Substitutions in a minibinder against an EthD domain-containing protein

A lone arginine stands out from the largely nonpolar site on the target, a bacterial EthD domain-containing protein. It shares a helix with an aspartate, near a surface of methionine, leucine and valine side chains. The binder is a helical miniprotein of 94 residues. All structures and outcomes described here are computed predictions, and none comes from an experiment.

Target sequence: MYRLSVLYPPPADPDHFRTYYVENHLPLAAKLPGLRTMRYAFDVAAVDGTSPYFAIWEGEFDSAAAMAEAMSSPQGRAVADDVPNYATGGAHVVHYAPVEPAH

Starting binder sequence: LLGDYYLIKMQMPRAVLEKHGEAMDRIDSLFMEIFEMLKNGGDFDEILEKVDEAIKIAEENIEEGGAFFEMLYNFFLALKEEVKEKKREKKKSQ

A model of the two together, with the target as the first chain:
Amino acid sequence: MYRLSVLYPPPADPDHFRTYYVENHLPLAAKLPGLRTMRYAFDVAAVDGTSPYFAIWEGEFDSAAAMAEAMSSPQGRAVADDVPNYATGGAHVVHYAPVEPAH
Amino acid sequence: LLGDYYLIKMQMPRAVLEKHGEAMDRIDSLFMEIFEMLKNGGDFDEILEKVDEAIKIAEENIEEGGAFFEMLYNFFLALKEEVKEKKREKKKSQ
């Protein structure tokens, strides 16, 4: 299992982000080949103040290779090209293989 | 490594798109050419020339374009080393 996470700092127009993201961007992301699951959140809360992130997206793939193939596909290109249409605060992208703790 | 390019591109600030669009168009074109040449067994010296051009463009834009172009610069540096390694491996298998 391999995870891709995108953390979005606050955009200039949060209402546009919410509407555009759900109506336009998420359908593109759903087409990523090999994407097993995805989930997202708005209203990201900080423990003691304003959150550095407005939105978070997470997706899962079978492997790092599956993620790399997805992101170099036409669908991956379309996802990447769409981000400036809503994410005026930018995006932080990380990926990793979660490790189950030993018992 | 090649999948990382579009993950980096997802982090592009709108200001880069608005102010550095020509540099980004050229880098994107170079990446697509490099990707297709690596996929189809293209000449490694030609691939390295394109990688070097992308490195130069990214480096030239770090001062005004900031951390985004620094990420691209580091990406193409890593890609350059990967291509050089593939070239060495092909030479050994001759």

In the starting model, binder helix 1 lays L7 and M10 against the nonpolar surface, Y6 and K9 by target R77 and D81, and Q11 against the strand bearing target V93. Each mutant of the binder is built from and compared with the reference, the best design up to that point.

1. K9R leaves the predicted affinity about the same. In helix 1, arginine forms the same salt bridge to target D81 as lysine, suggesting that either positive side chain suits this acidic partner. Binder R14 loses its contact with target T88 at no evident net cost. The starting design remains the reference.

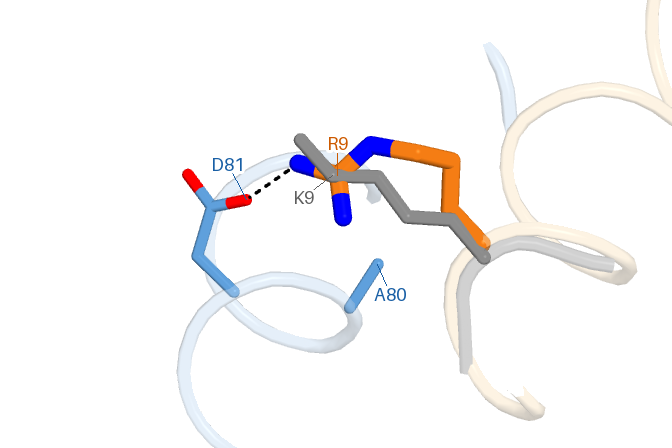
K9R beside target A80 and D81, with the old side chain in gray, the new one in orange and target residues in blue. Here and below, any dashes link polar atoms that lie close in one sampled model; the text follows the consensus of the predictions, so the two can differ.

2. K9T with Q11E is expected to reduce affinity. In the reference, K9 pairs with target D81, while Q11 rests on target V93 and hydrogen bonds to its backbone. The mutant cannot be placed reliably, so the explanation is an inference: threonine lacks the positive charge, and glutamate lacks the amide hydrogen bond donor. Either loss could be responsible.

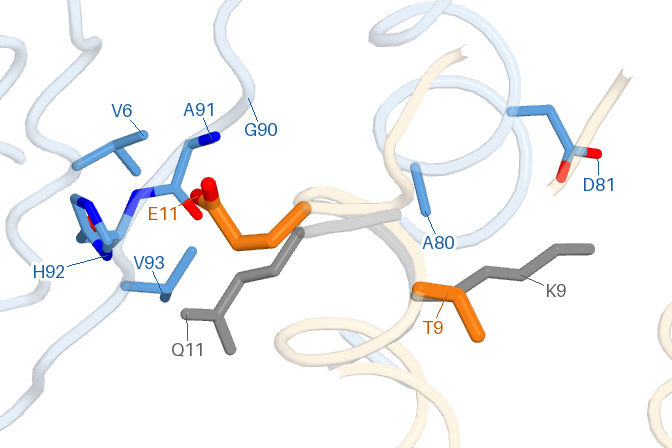
Q11E and K9T, overlaid on the reference pose, near target D81, A91, H92 and V93.

3. With L7S and M32V, the modelled interaction gets weaker. L7 sits among target L4, M67, M71 and V93, whereas M32 in helix 2 only grazes target R77. The mutant's binding position is uncertain. A small polar serine in so hydrophobic a pocket is the likelier cause, although the two substitutions are not tested apart.

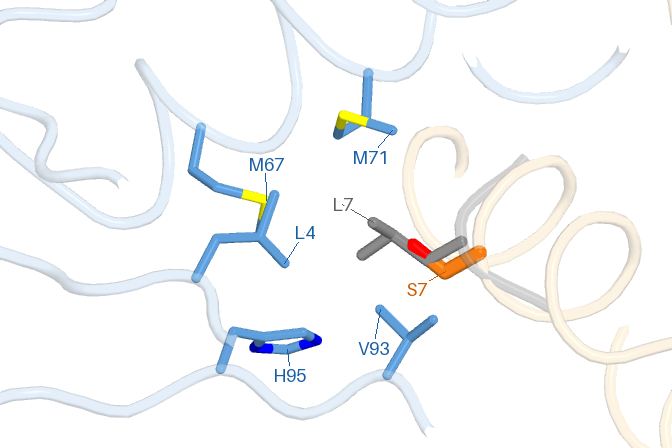
L7S among target L4, M67, M71, V93 and H95.

4. Y6Q is expected to enhance affinity greatly. Glutamine keeps the tyrosine's contacts with target R77 and A80 and also reaches target M71. Elsewhere, binder M10 meets target V6, binder R14 forms a backbone hydrogen bond with target T88, and binder D28 gains a salt bridge to target R77. The slimmer, more flexible side chain may let helix 1 settle better into the site. This mutant becomes the reference.

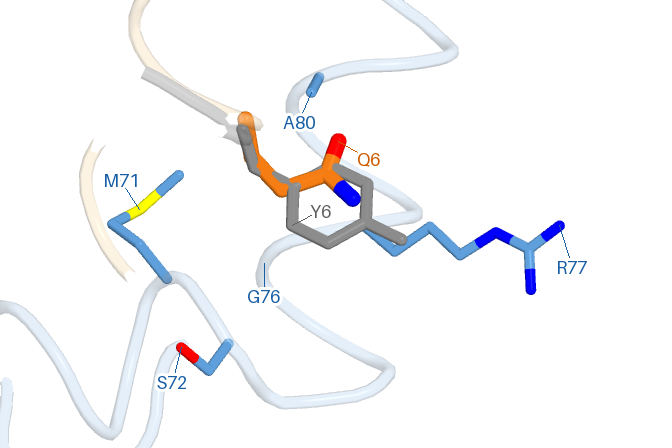
Y6Q with target M71, S72, G76, R77 and A80.

5. With D4Y and K39R, the modelled interaction gets stronger. In helix 1, the aspartate's hydrogen bond to target H95 gives way to tyrosine packing against target M67 and H95. Position 39 makes no lasting contact with either side chain, so the added aromatic surface is a plausible but unproven cause. The gain comes despite lost contacts with target V6 and A91 and the loss of the backbone bond to target T88. Both substitutions are carried forward.

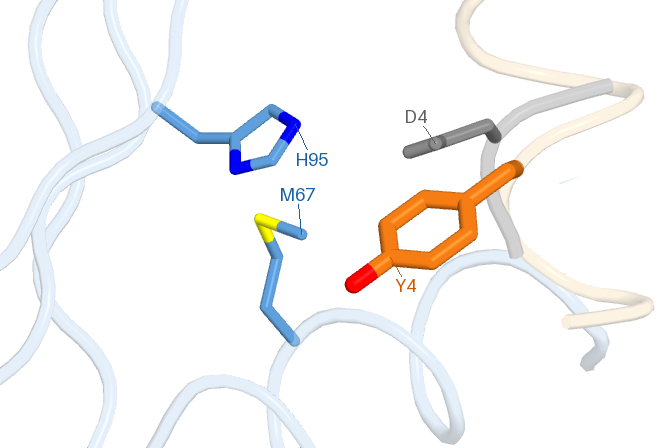
D4Y next to target M67 and H95.

6. R88K has no appreciable effect on the predicted affinity. This binder position lies in helix 4, where neither arginine nor lysine engages the target consistently, and the exchange preserves the charge. The reference keeps R88.

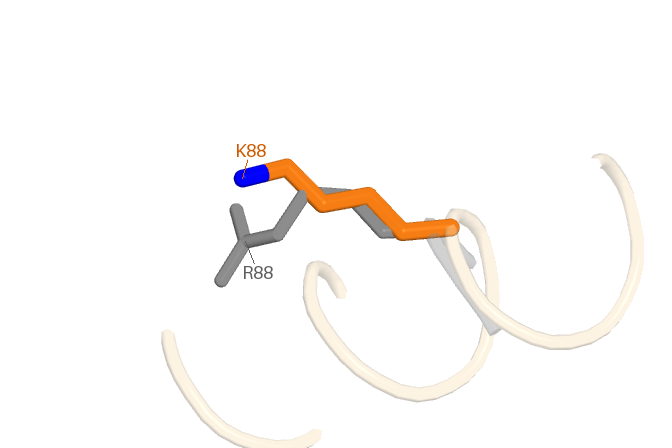
R88K, with no target residue near enough to be drawn.

7. G3A with F35H is expected to reduce affinity sharply. G3 in helix 1 only brushes target A68, M71 and S72, whereas alanine presses on the first two and makes a backbone hydrogen bond to the serine. In helix 2, histidine gives up the phenylalanine's contact with target S72, which binder L2 now touches. Binder Y4, Q6 and M32 lose their packing on target M67, M71 and R77, respectively. The added methyl group may act as a wedge, but F35H could also contribute.

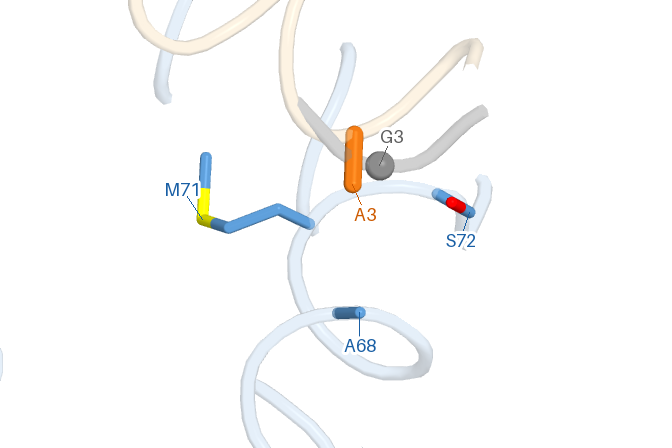
G3A facing target A68, M71 and S72.

8. D28E with M32D leaves the modelled interaction about as strong as before. In helix 2, E28 keeps the salt bridge to target R77, and D32 replaces methionine packing with a salt bridge to the same arginine. However, E28 lies near the like charge of target D81, and binder Y4 no longer rests on target H95. These effects may cancel, and neither substitution is kept.

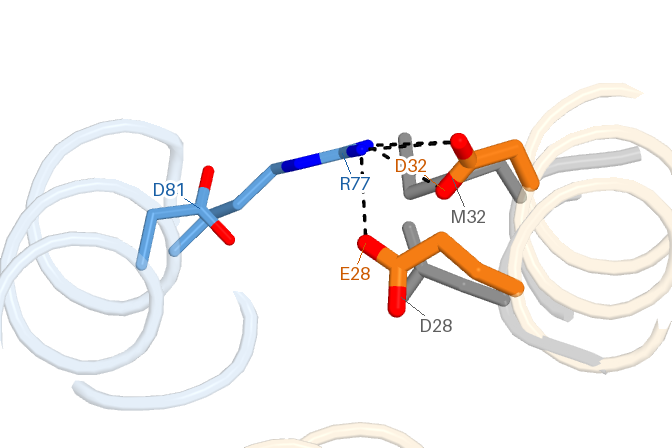
D28E and M32D with target R77 and D81.

9. L7W makes the modelled interaction much weaker. Tryptophan retains the leucine's contacts with target L4, M71 and V93, trades target M67 for target V79 and A80, and hydrogen bonds to the backbone of target M71. The binder shifts, pulling its Y4 off target M67 and its Q6 off target M71 and A80. Despite new contacts, including some with target A91, the indole appears too bulky to fit without displacing helix 1.

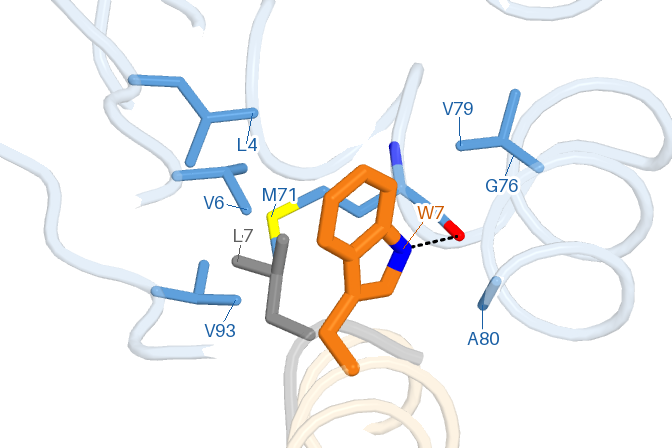
L7W among target L4, V6, M71, V79, A80 and V93.

10. Y4D with F35E is expected to reduce affinity. Aspartate restores the hydrogen bond to target H95 but forfeits the ring's packing on target M67 and H95. Glutamate only skims target S72, where phenylalanine rests in the reference. Earlier contacts with target V6, T88 and A91 return without making up the difference. The result fits a benefit from Y4, although F35E may share the responsibility.

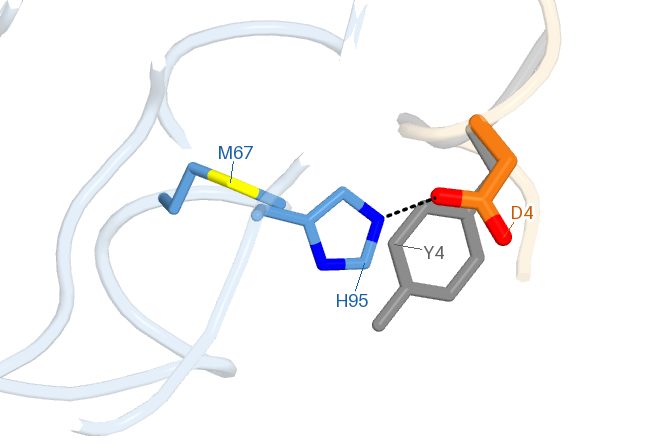
Y4D next to target M67 and H95.

11. With Q11L and F35Y, the modelled interaction gets far weaker. Leucine still touches target V93 but cannot make the glutamine's hydrogen bond to its backbone. Tyrosine keeps the ring contact with target S72 and adds a hydrogen bond to that residue's backbone. Binder Y4 and L7 both part from target M67, and L7 also from target V93. The Q11 bond may hold helix 1 in register, though this pair does not isolate it.

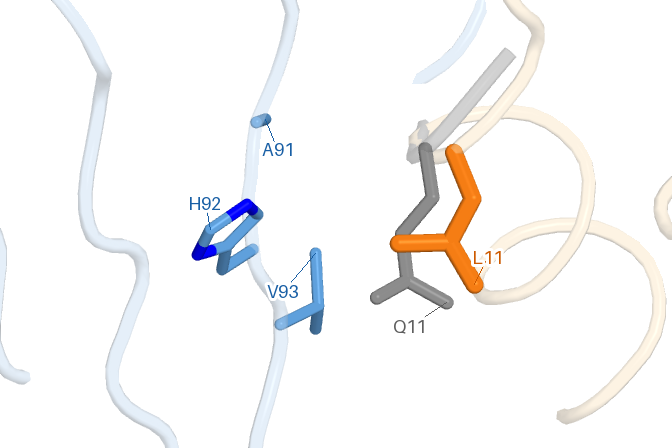
Q11L alongside target A91, H92 and V93.

12. L2S with M32R is expected to reduce affinity. Position 2 has only a glancing contact with target S72 before and after. R32 lies against target R77 as methionine does and gains a salt bridge to target D81, but it also brings two positive charges together. That repulsion, or the lost contact between binder F35 and target S72, may outweigh the bridge and new contacts with target G89 and A91.

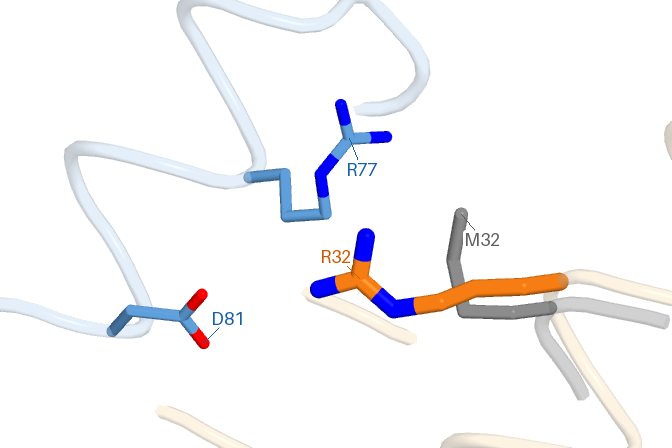
M32R with target R77 and D81.

13. Q11W with R14S weakens the modelled interaction severely. The substitutions remove the amide that bonds to the backbone of target V93 and the long helix 2 side chain that lies on target T88. No dependable arrangement emerges for the mutant, so its contacts are unknown. Replacing Q11 again coincides with a predicted loss, which points to the glutamine, although a second substitution is present each time.

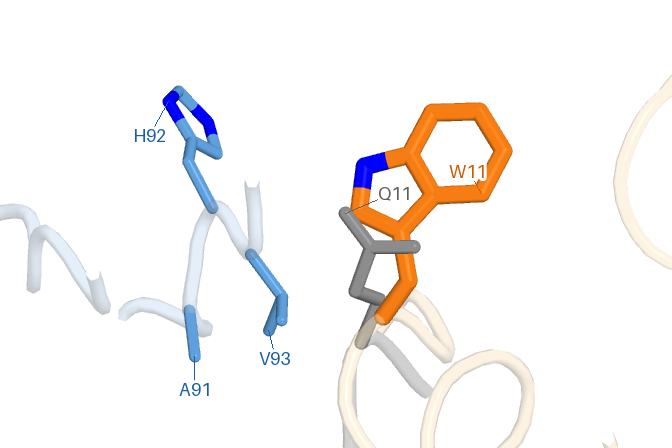
Q11W alongside target A91, H92 and V93.

14. F35Q with F75Y is expected to enhance affinity. Glutamine touches target S72 more lightly than phenylalanine does, and binder R39, a turn further along helix 2, now hydrogen bonds to that serine's side chain and backbone. Position 75 in helix 4 has no persistent target contact in either form. Removing the ring at 35 may give R39 room, but an indirect effect of Y75 is also possible. Both substitutions enter the reference.

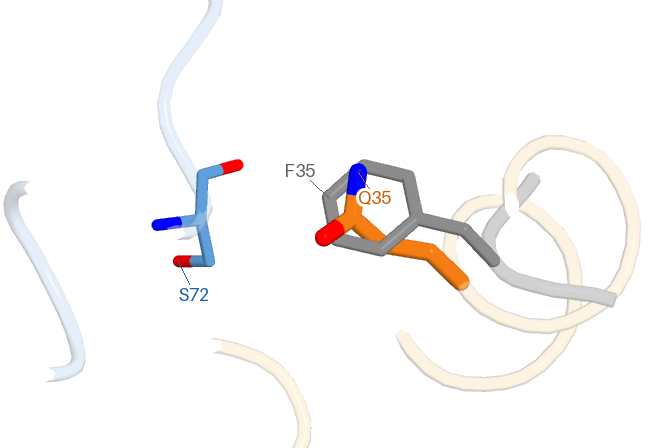
F35Q beside target S72.

15. With Q35L and R39K, the predicted affinity is essentially unchanged. Leucine, like glutamine, only grazes target S72, and lysine loses the arginine's hydrogen bonds to it. Those bonds therefore seem dispensable, and the contacts leave the preceding gain without a firm explanation. The reference retains Q35 and R39.

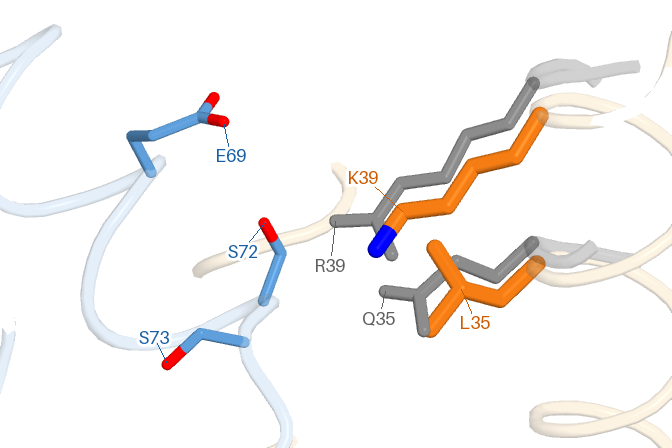
R39K and Q35L near target E69, S72 and S73.

16. N40K makes little difference to the strength of the modelled interaction. Neither side chain at this helix 2 position holds a contact with the target. Nearby, binder Q35 gains a hydrogen bond to the backbone of target S72 while binder R39 loses its bond to the serine side chain, apparently an even exchange. The substitution is not adopted.

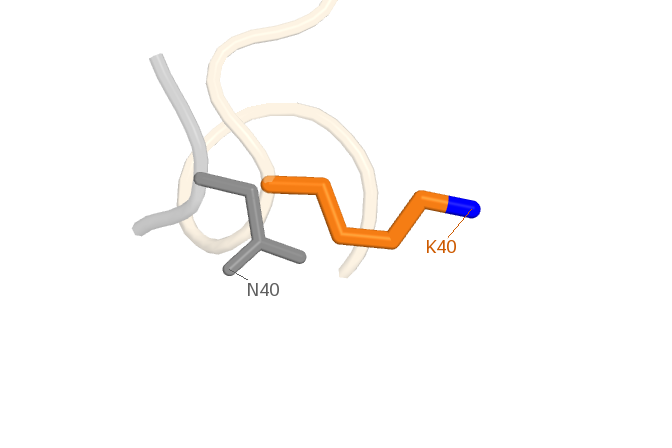
N40K, with no target residue close enough to be shown.

The best design overall is mutant 14, which carries D4Y, Y6Q, F35Q, K39R and F75Y. Its interface is modelled with confidence, and its predicted affinity is far greater than that of the starting design.

Final binder sequence: LLGYYQLIKMQMPRAVLEKHGEAMDRIDSLFMEIQEMLRNGGDFDEILEKVDEAIKIAEENIEEGGAFFEMLYNYFLALKEEVKEKKREKKKSQ

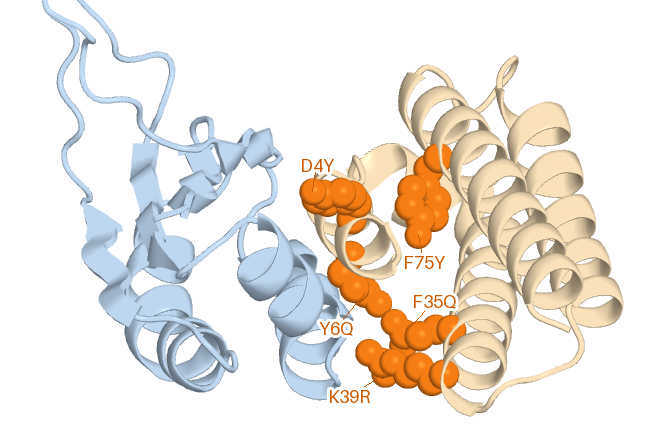
The final complex, with the target in pale blue, the binder in pale orange and side chains that differ from the start as orange spheres.

Against this target, the predictions favor an interface carried by binder helix 1. Position 7 calls for a medium-sized hydrophobe, leucine, among target L4, M67, M71 and V93, while binder M10, which is never varied, covers target V79, A80 and V83. Glutamine in place of tyrosine at position 6 gives the clearest single gain. Paired substitutions also support glutamine at 11 to bond with the backbone of target V93, tyrosine at 4 over target M67 and H95, glycine at 3, and a positive side chain at 9 facing target D81.

Helix 2 appears more tolerant, accepting methionine or aspartate at 32 beside target R77, and glutamine or leucine at 35 with arginine or lysine at 39 near target S72, in the combinations tested. The predictions argue against tryptophan at 7 and, less directly, against serine at 7, any replacement of Q11 tried here, and a positive charge at 32. They favor keeping helix 1 seated over adding contacts that disturb its packing.